The target is a proteinase inhibitor I42 chagasin domain-containing protein from Legionellaceae.

Target sequence: MKVLFSSLLLGFSMMAHANDELSLDVNIKDPSFALSLPANPTTGFQWTVAQYDKNLLTLSASVYEKPKTNLVGAGGVMHFTFVVQKGKVLPEHTQIQLKYARSWEPKSAIVKTVQVNFVR

Starting minibinder: QHFSPQFRPAYDSLVEEKKKGVSAKDLKIHWQSIRKNYSPSEVREIRGIFELVFKDQPDKLEEIFKGQ

Modelled complex:
């Protein structure tokens, strides 16, 4: 019954998983990668990078890309670019935590955790 | 309403914030985030949305835009 999966994703447990973990594979020979997230800063919500290993990664860019359309309610994309620091012993993985929030309404924040896997 | 449809979420958010009684201090933070992320022409249009939503609260508008 495929409807059951939809109910589980949309029910009360979906609200409890507002900080779902995402996964990204990064080639160890490719020193930079991007995280791209839907955003609409006109609402007062803003993506920030809440946690990352600053001894392993550098946050080199944060760029908001406007939508390419004028459709009602259209939002853009927030791009975070990370660079793996040279000369580091790479772990198998690392985590980046991002937060979409209004600073005056912290209880409305959405948290995303990204597991970055270093692969050959 | 005389604003670009892409900014409907700005209007709806400000209506919600007004109903919640969000302070002028916090609305100023919201406004400063707009200025950070948008072009001058977009900022002018979104300012118009603030003025539309809070037209009955001119003291709030004055505080929001103070020190531009």
């Amino acid at each position: 019954m495929k409807v059951l999966f939809s109910s589980l994703l949309l029910g009360f447990s979906m609200m409890a998983h507002a900080n779902d973990e995402l996964s990204l594979d990064v080639n160890i020979k490719d020193p930079s990668f991007a995280l791209s997230l839907p955003a609409n800063p006109t609402t007062g919500f803003q993506w920030t990078v809440a946690q990352y290993d600053k001894n392993l990664l550098t946050l080199s860019a944060s760029v908001y890309e406007k939508p390419k359309t004028n459709l009602v309610g259209a939002g853009g994309v927030m791009h975070f670019t990370f660079v793996v620091q040279k000369g580091k012993v790479l772990p198998e993985h690392t985590q980046i935590q991002l937060k979409y929030a209004r600073s005056w309404e912290p209880k409305s924040a959405i948290v995303k955790t990204v597991q970055v896997n270093f692969v050959r | 309403q005389h604003f670009s449809p892409q900014f409907r979420p700005a209007y709806d958010s400000l209506v919600e914030e007004k109903k919640k009684g969000v302070s002028a201090k916090d609305l100023k933070i919201h406004w400063q985030s707009i200025r950070k992320n948008y072009s001058p022409s977009e900022v002018r249009e979104i300012r118009g949305i603030f003025e539309l939503v809070f037209k009955d609260q001119p003291d709030k508008l004055e505080e929001i835009f103070k020190g531009q």

All structures and binding outcomes here came from computed models of the complex, and none was measured.

## Candidate 1: E42Q

Predicted binding deteriorated sharply after E42Q in the binder's third helix. The glutamate had formed a salt bridge with target K66, and the variant had no reliable pose. Glutamine is similar in size but neutral, so the charge was probably what mattered. The starting design remained the reference.

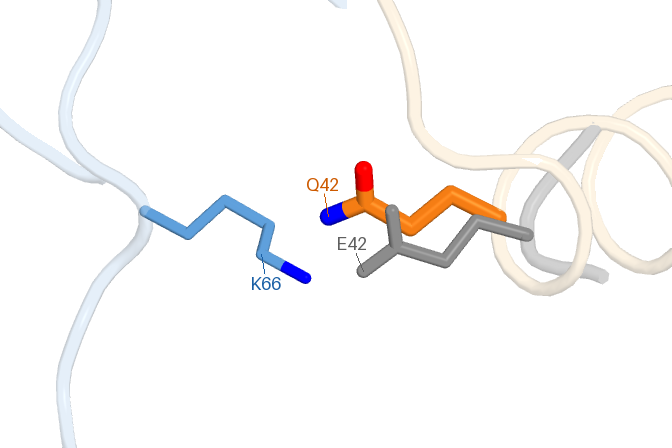
E42Q is overlaid on the earlier pose near target K66, with the old side chain gray, the new one orange and the target blue. Throughout, dashed lines are the polar contacts of just the one model drawn; the text follows the consensus of the predictions, so the two can differ.

## Candidate 2: F7V and I46K

By the model's reckoning, the F7V and I46K variant was a far weaker binder than the reference. Binder F7, in the first loop, had rested against target T42, which I46 in helix 3 only grazed. With no trustworthy pose, the smaller side chain and the added charge were both suspects.

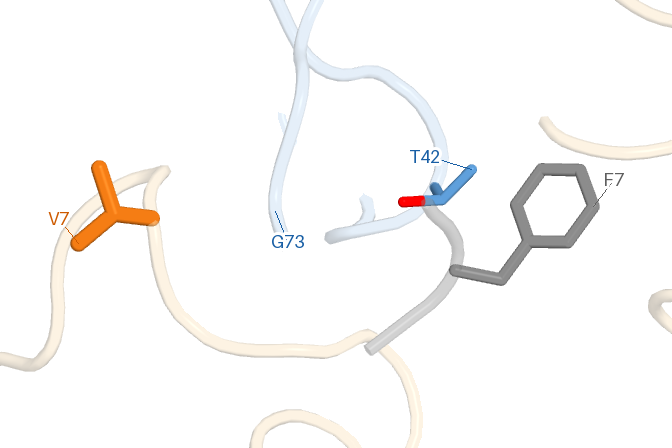
F7V is overlaid on the earlier pose beside target T42 and G73.

## Candidate 3: S39D

Applied to the reference, S39D favored predicted binding. The serine, in the binder's loop between helices 2 and 3, had no stable partner, whereas aspartate formed a salt bridge with target K66. That lysine apparently welcomed a second carboxylate alongside binder E42. This candidate became the reference.

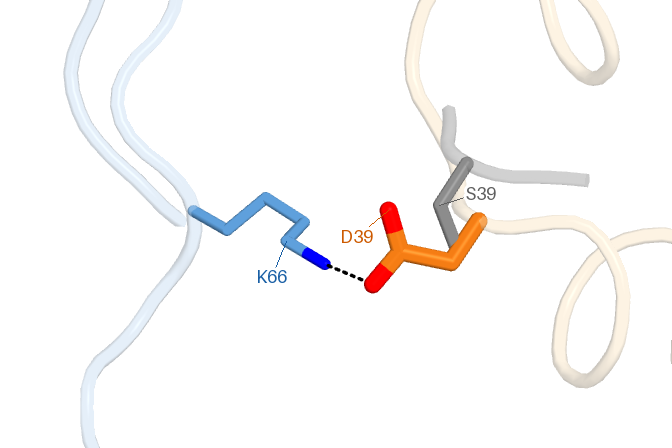
S39D is shown with target K66.

## Candidate 4: D39N and E42R

Assessed with D39N and E42R, the binder was predicted to underperform the reference badly. Both of its salt bridges to target K66 were removed, and it could not be placed with confidence. Arginine may also have repelled the lysine, though the two effects were not separated.

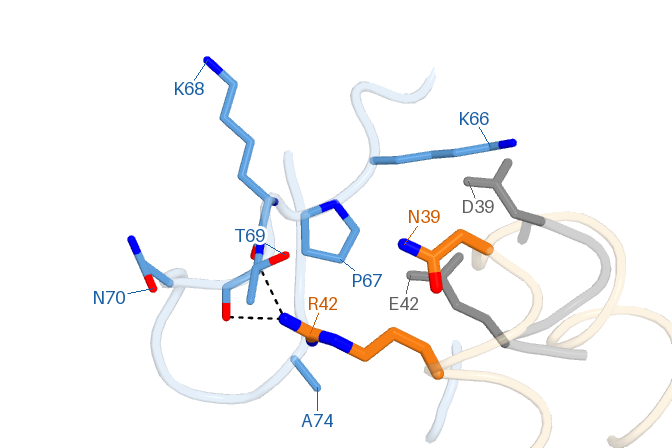
E42R and D39N appear with the target stretch from K66 to N70.

## Candidate 5: K20R and H30F

K20R and H30F, when placed in the reference, shifted modelled binding unfavorably. Binder K20 in helix 1 had paired with target E105 while lying near the like-charged R102. Binder H30 in helix 2 had hydrogen-bonded to the target backbone at T42 and G44 and leaned on T43, G44 and W104. The new pose was too uncertain to implicate either substitution.

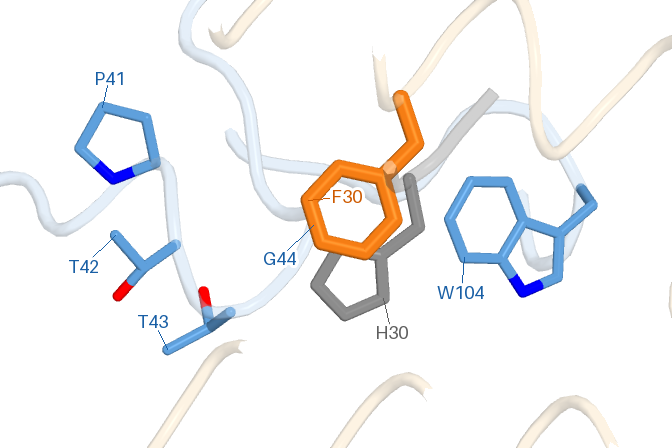
H30F is shown with target P41 to G44 and W104.

## Candidate 6: D26Y and H30Q

After D26Y and H30Q in helix 2, computed binding deteriorated greatly. Both original binder residues had touched target W104, and no dependable pose emerged without them. Tyrosine may have crowded the indole, or flexible glutamine may have been a poor stand-in for the histidine ring.

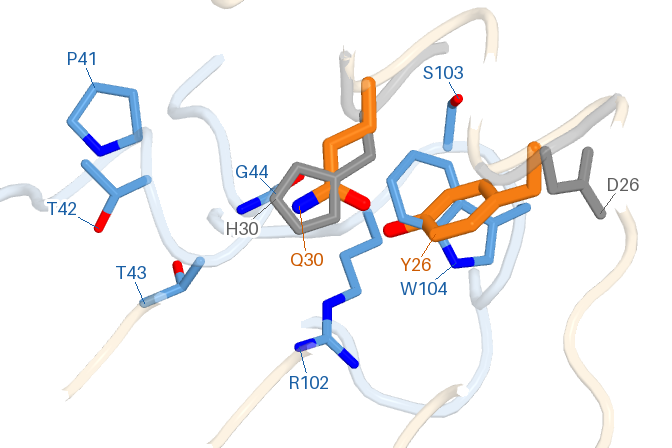
H30Q and D26Y are overlaid on the earlier pose with target P41 to G44 and R102 to W104.

## Candidate 7: H30F and Y38L

The model reckoned the H30F and Y38L variant a stronger binder than the reference. Binder F30 gave up histidine's hydrogen bonds but still lay against target T43, G44 and W104. In the binder's loop, Y38 had covered target P41, T42, Y64 and K66, while leucine merely brushed T42 and K66.

Elsewhere, binder E17 gained a hydrogen bond to target W104 and approached the like-charged E105, while hydrogen bonds to target Q46, N70 and G73 disappeared. These contacts did not readily explain the gain. Since H30F had also been in candidate 5, the accompanying substitution seemed to matter. Both changes entered the reference, joining S39D.

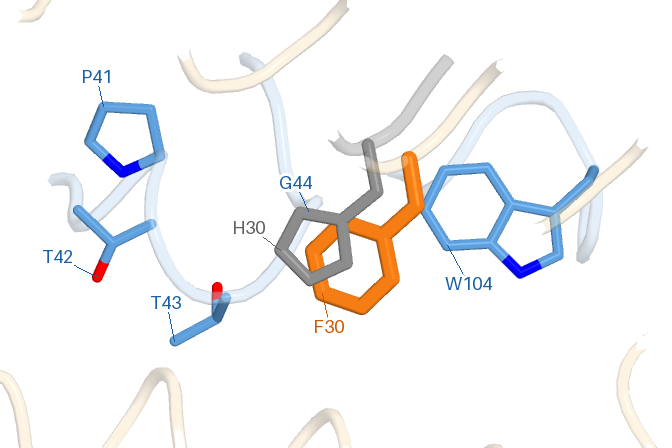
H30F appears among target P41, T42, T43, G44 and W104.

## Candidate 8: I29M and L38W

Applied to the reference, I29M and L38W strongly disfavored predicted binding. Methionine in helix 2 kept isoleucine's contact with target W104 and added S103. Tryptophan spread over target P41, T42, Y64 and K66, much as the original tyrosine had. Broader contact did not account for the loss, though the bulk may have strained the fit.

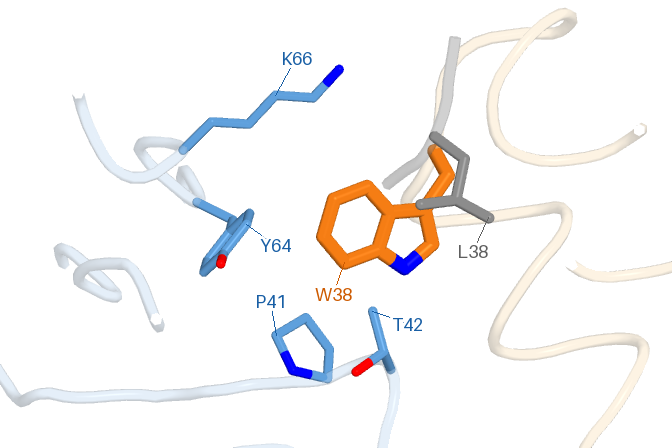
L38W is shown with target P41, T42, Y64 and K66.

## Candidate 9: S13V and K20R

With S13V and K20R in helix 1, the binder was expected to underperform the reference by a wide margin. Valine stayed against target T43 but lacked serine's hydrogen bond to R102, and arginine preserved lysine's salt bridge to target E105. Binder A10 gained a backbone hydrogen bond with target T42, while binder E17 lost its salt bridge to target R102. Depriving R102 of polar partners may have been costly, although K20R had now appeared in two losing pairs.

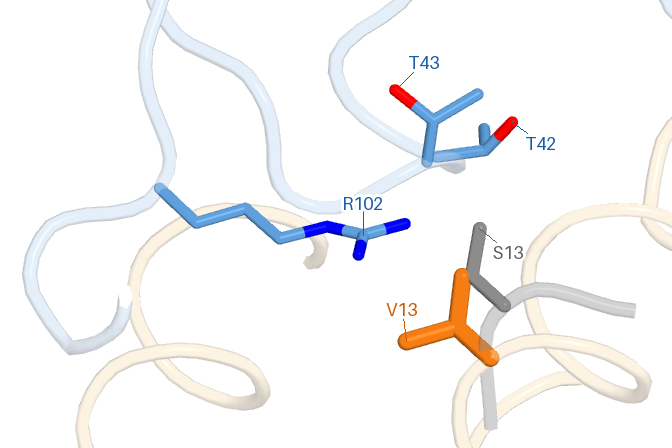
S13V is shown with target T42, T43 and R102.

## Candidate 10: E17Y and E42K

Placing E17Y and E42K in the reference shifted computed binding very unfavorably. Binder E17 in helix 1 had engaged target R102 and W104, and binder E42 had paired with target K66. No convincing pose remained. Setting lysine against lysine plausibly hurt, in line with earlier losses at binder position 42, but the tyrosine could have contributed.

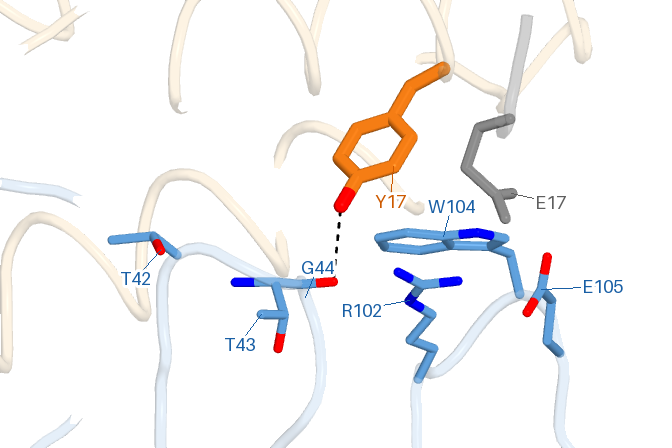
E17Y appears with target T42 to G44, R102, W104 and E105.

## Candidate 11: S13V and E17A

Predicted binding improved greatly after S13V and E17A. The pose shifted, and binder V13 traded serine's hydrogen bond for packing against target R102 and W104 as well as T43. Alanine made no lasting contact, giving up glutamate's bonds to target R102 and W104 but also its proximity to negatively charged E105.

Binder V22 now reached target W104, and binder A10 formed a backbone hydrogen bond with target T42, while contacts with target V72 and G73 fell away. Given candidate 9, valine's value seemed to depend on context, and trimming position 17 may have let it settle against the indole. This candidate became the reference.

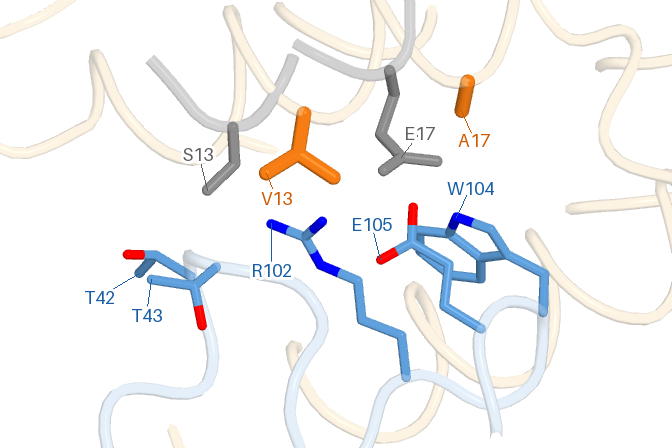
S13V and E17A are shown with target T42, T43, R102, W104 and E105.

## Candidate 12: K36L and D39Y

By the model's estimate, K36L with D39Y made a much weaker binder. K36 in helix 2 had only skimmed target S62, and leucine found no regular partner. Tyrosine lay against target K66 but could not replace aspartate's salt bridge. That loss was the likelier cause, given candidate 3.

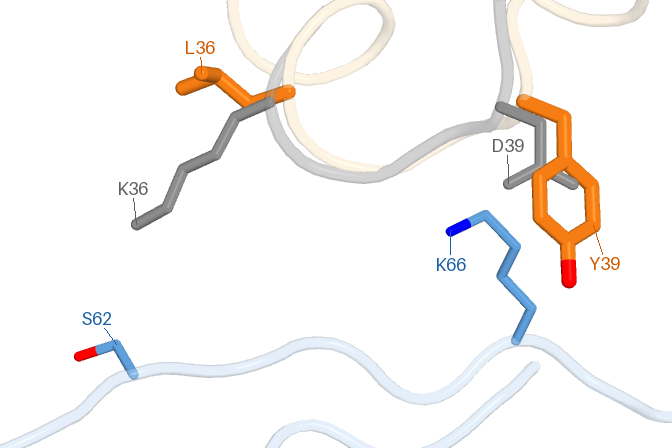
D39Y and K36L appear with target S62 and K66.

## Candidate 13: E16A and F30V

Introduced into the reference, E16A and F30V heavily disfavored modelled binding. Alanine in helix 1 removed a like charge near target E105, which should have been harmless. Valine retained phenylalanine's contacts with target G44 and W104 but lost T42. Binder A10 also lost its backbone bond to T42, and binder I29 left target S103. The larger ring probably helped seat the binder, though it was not tested alone.

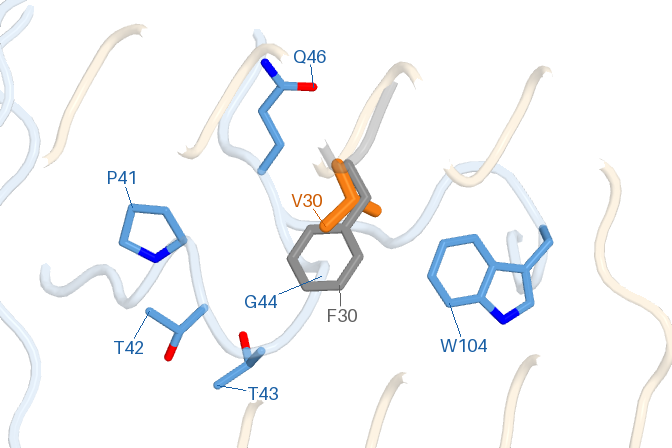
F30V is shown with target P41 to G44, Q46 and W104.

## Candidate 14: V13D and D26W

Assessed with V13D and D26W, the binder fell far short of the reference in predicted binding. Aspartate replaced valine's packing with a salt bridge to target R102 and a hydrogen bond to the G44 backbone. Tryptophan, like D26, touched target S103 and W104, and it bonded to S103 through its backbone. The contacts looked reasonable, so the cost may have come from stripping water off the new carboxylate or accommodating the large ring.

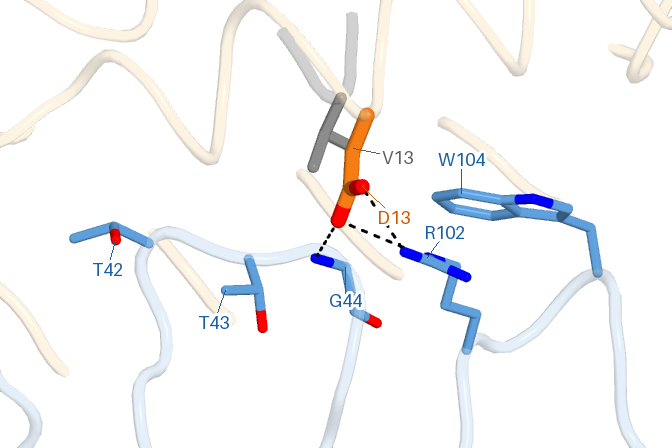
V13D appears with target T42 to G44, R102 and W104.

## Candidate 15: D26T and E42L

D26T and E42L, placed in the reference, shifted predicted binding sharply for the worse. Threonine still touched target S103 and W104 but lost aspartate's hydrogen bond to S103. Binder E42 had by now only grazed target K66, and leucine met target N70 instead. Binder Q6 and F7 picked up target V72 as the backbone bond from binder A10 to target T42 broke. Either lost carboxylate could have prompted this rearrangement.

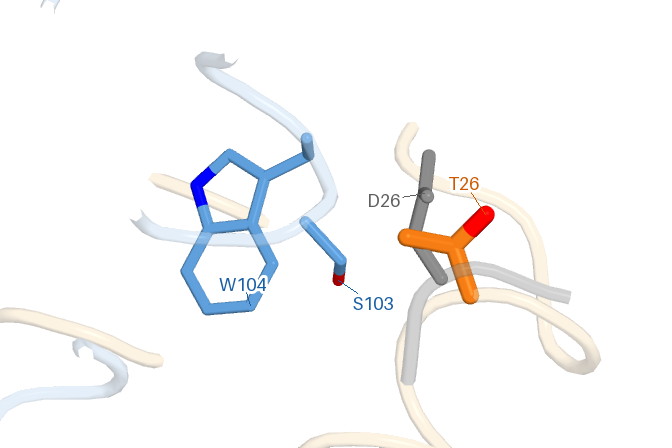
D26T is shown with target S103 and W104.

## Candidate 16: K36G

Computed binding remained comparable after K36G. Glycine removed only a glancing contact with target S62, suggesting that the lysine contributed little. The substitution was not carried forward.

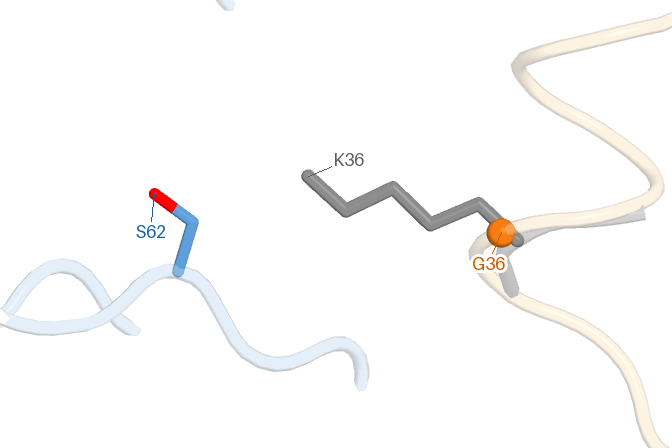
K36G is shown with target S62.

## Candidate 17: A10M

The model rated the A10M variant a weaker binder than the reference. Methionine in helix 1 still touched target T42, but alanine's backbone hydrogen bond to it vanished, and binder V13 lost target W104. The longer side chain probably held the helix away, and new contacts with target P41 and V72 did not compensate.

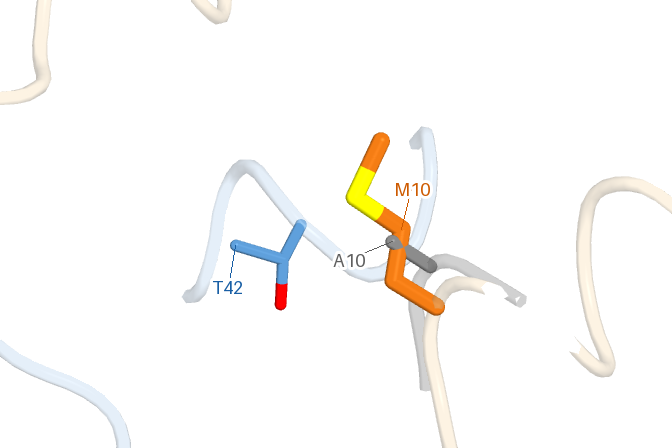
A10M is shown with target T42.

## The final design

Candidate 11 was the best overall, carrying S13V, E17A, H30F, Y38L and S39D. Its interface was confidently modelled, and it was predicted to bind far better than the start.

Final sequence: QHFSPQFRPAYDVLVEAKKKGVSAKDLKIFWQSIRKNLDPSEVREIRGIFELVFKDQPDKLEEIFKGQ

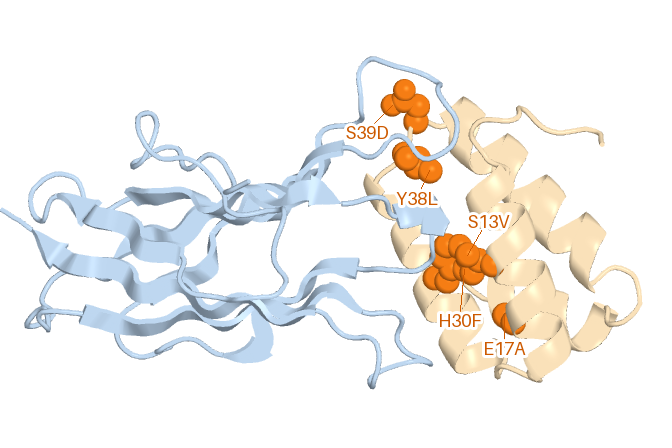
The whole complex shows the target in pale blue and the binder in pale orange, with the substituted side chains as orange spheres.

The predictions favored a largely nonpolar face against target T42 to G44 and W104: valine at binder position 13 and an aromatic ring at 30, flanked by F7 and V22. They favored alanine at binder position 10, where the backbone bonded to target T42, and at 17 when paired with V13. Leucine suited binder position 38 alongside F30, while the side chain at 36 seemed dispensable.

Among polar contacts, the clearest predicted preference was for negative charge facing target K66, from binder D39 and, at least in the earlier pose, E42. Binder D26 bonding to target S103 and binder K20 pairing with target E105 also looked worth keeping, though neither was changed alone. The predictions argued against neutralizing or reversing the acids near target K66 and against enlarging binder A10. Less directly, from paired substitutions, they disfavored a charge at binder position 13, a small residue at 30, and bulky aromatics at 26 or 38.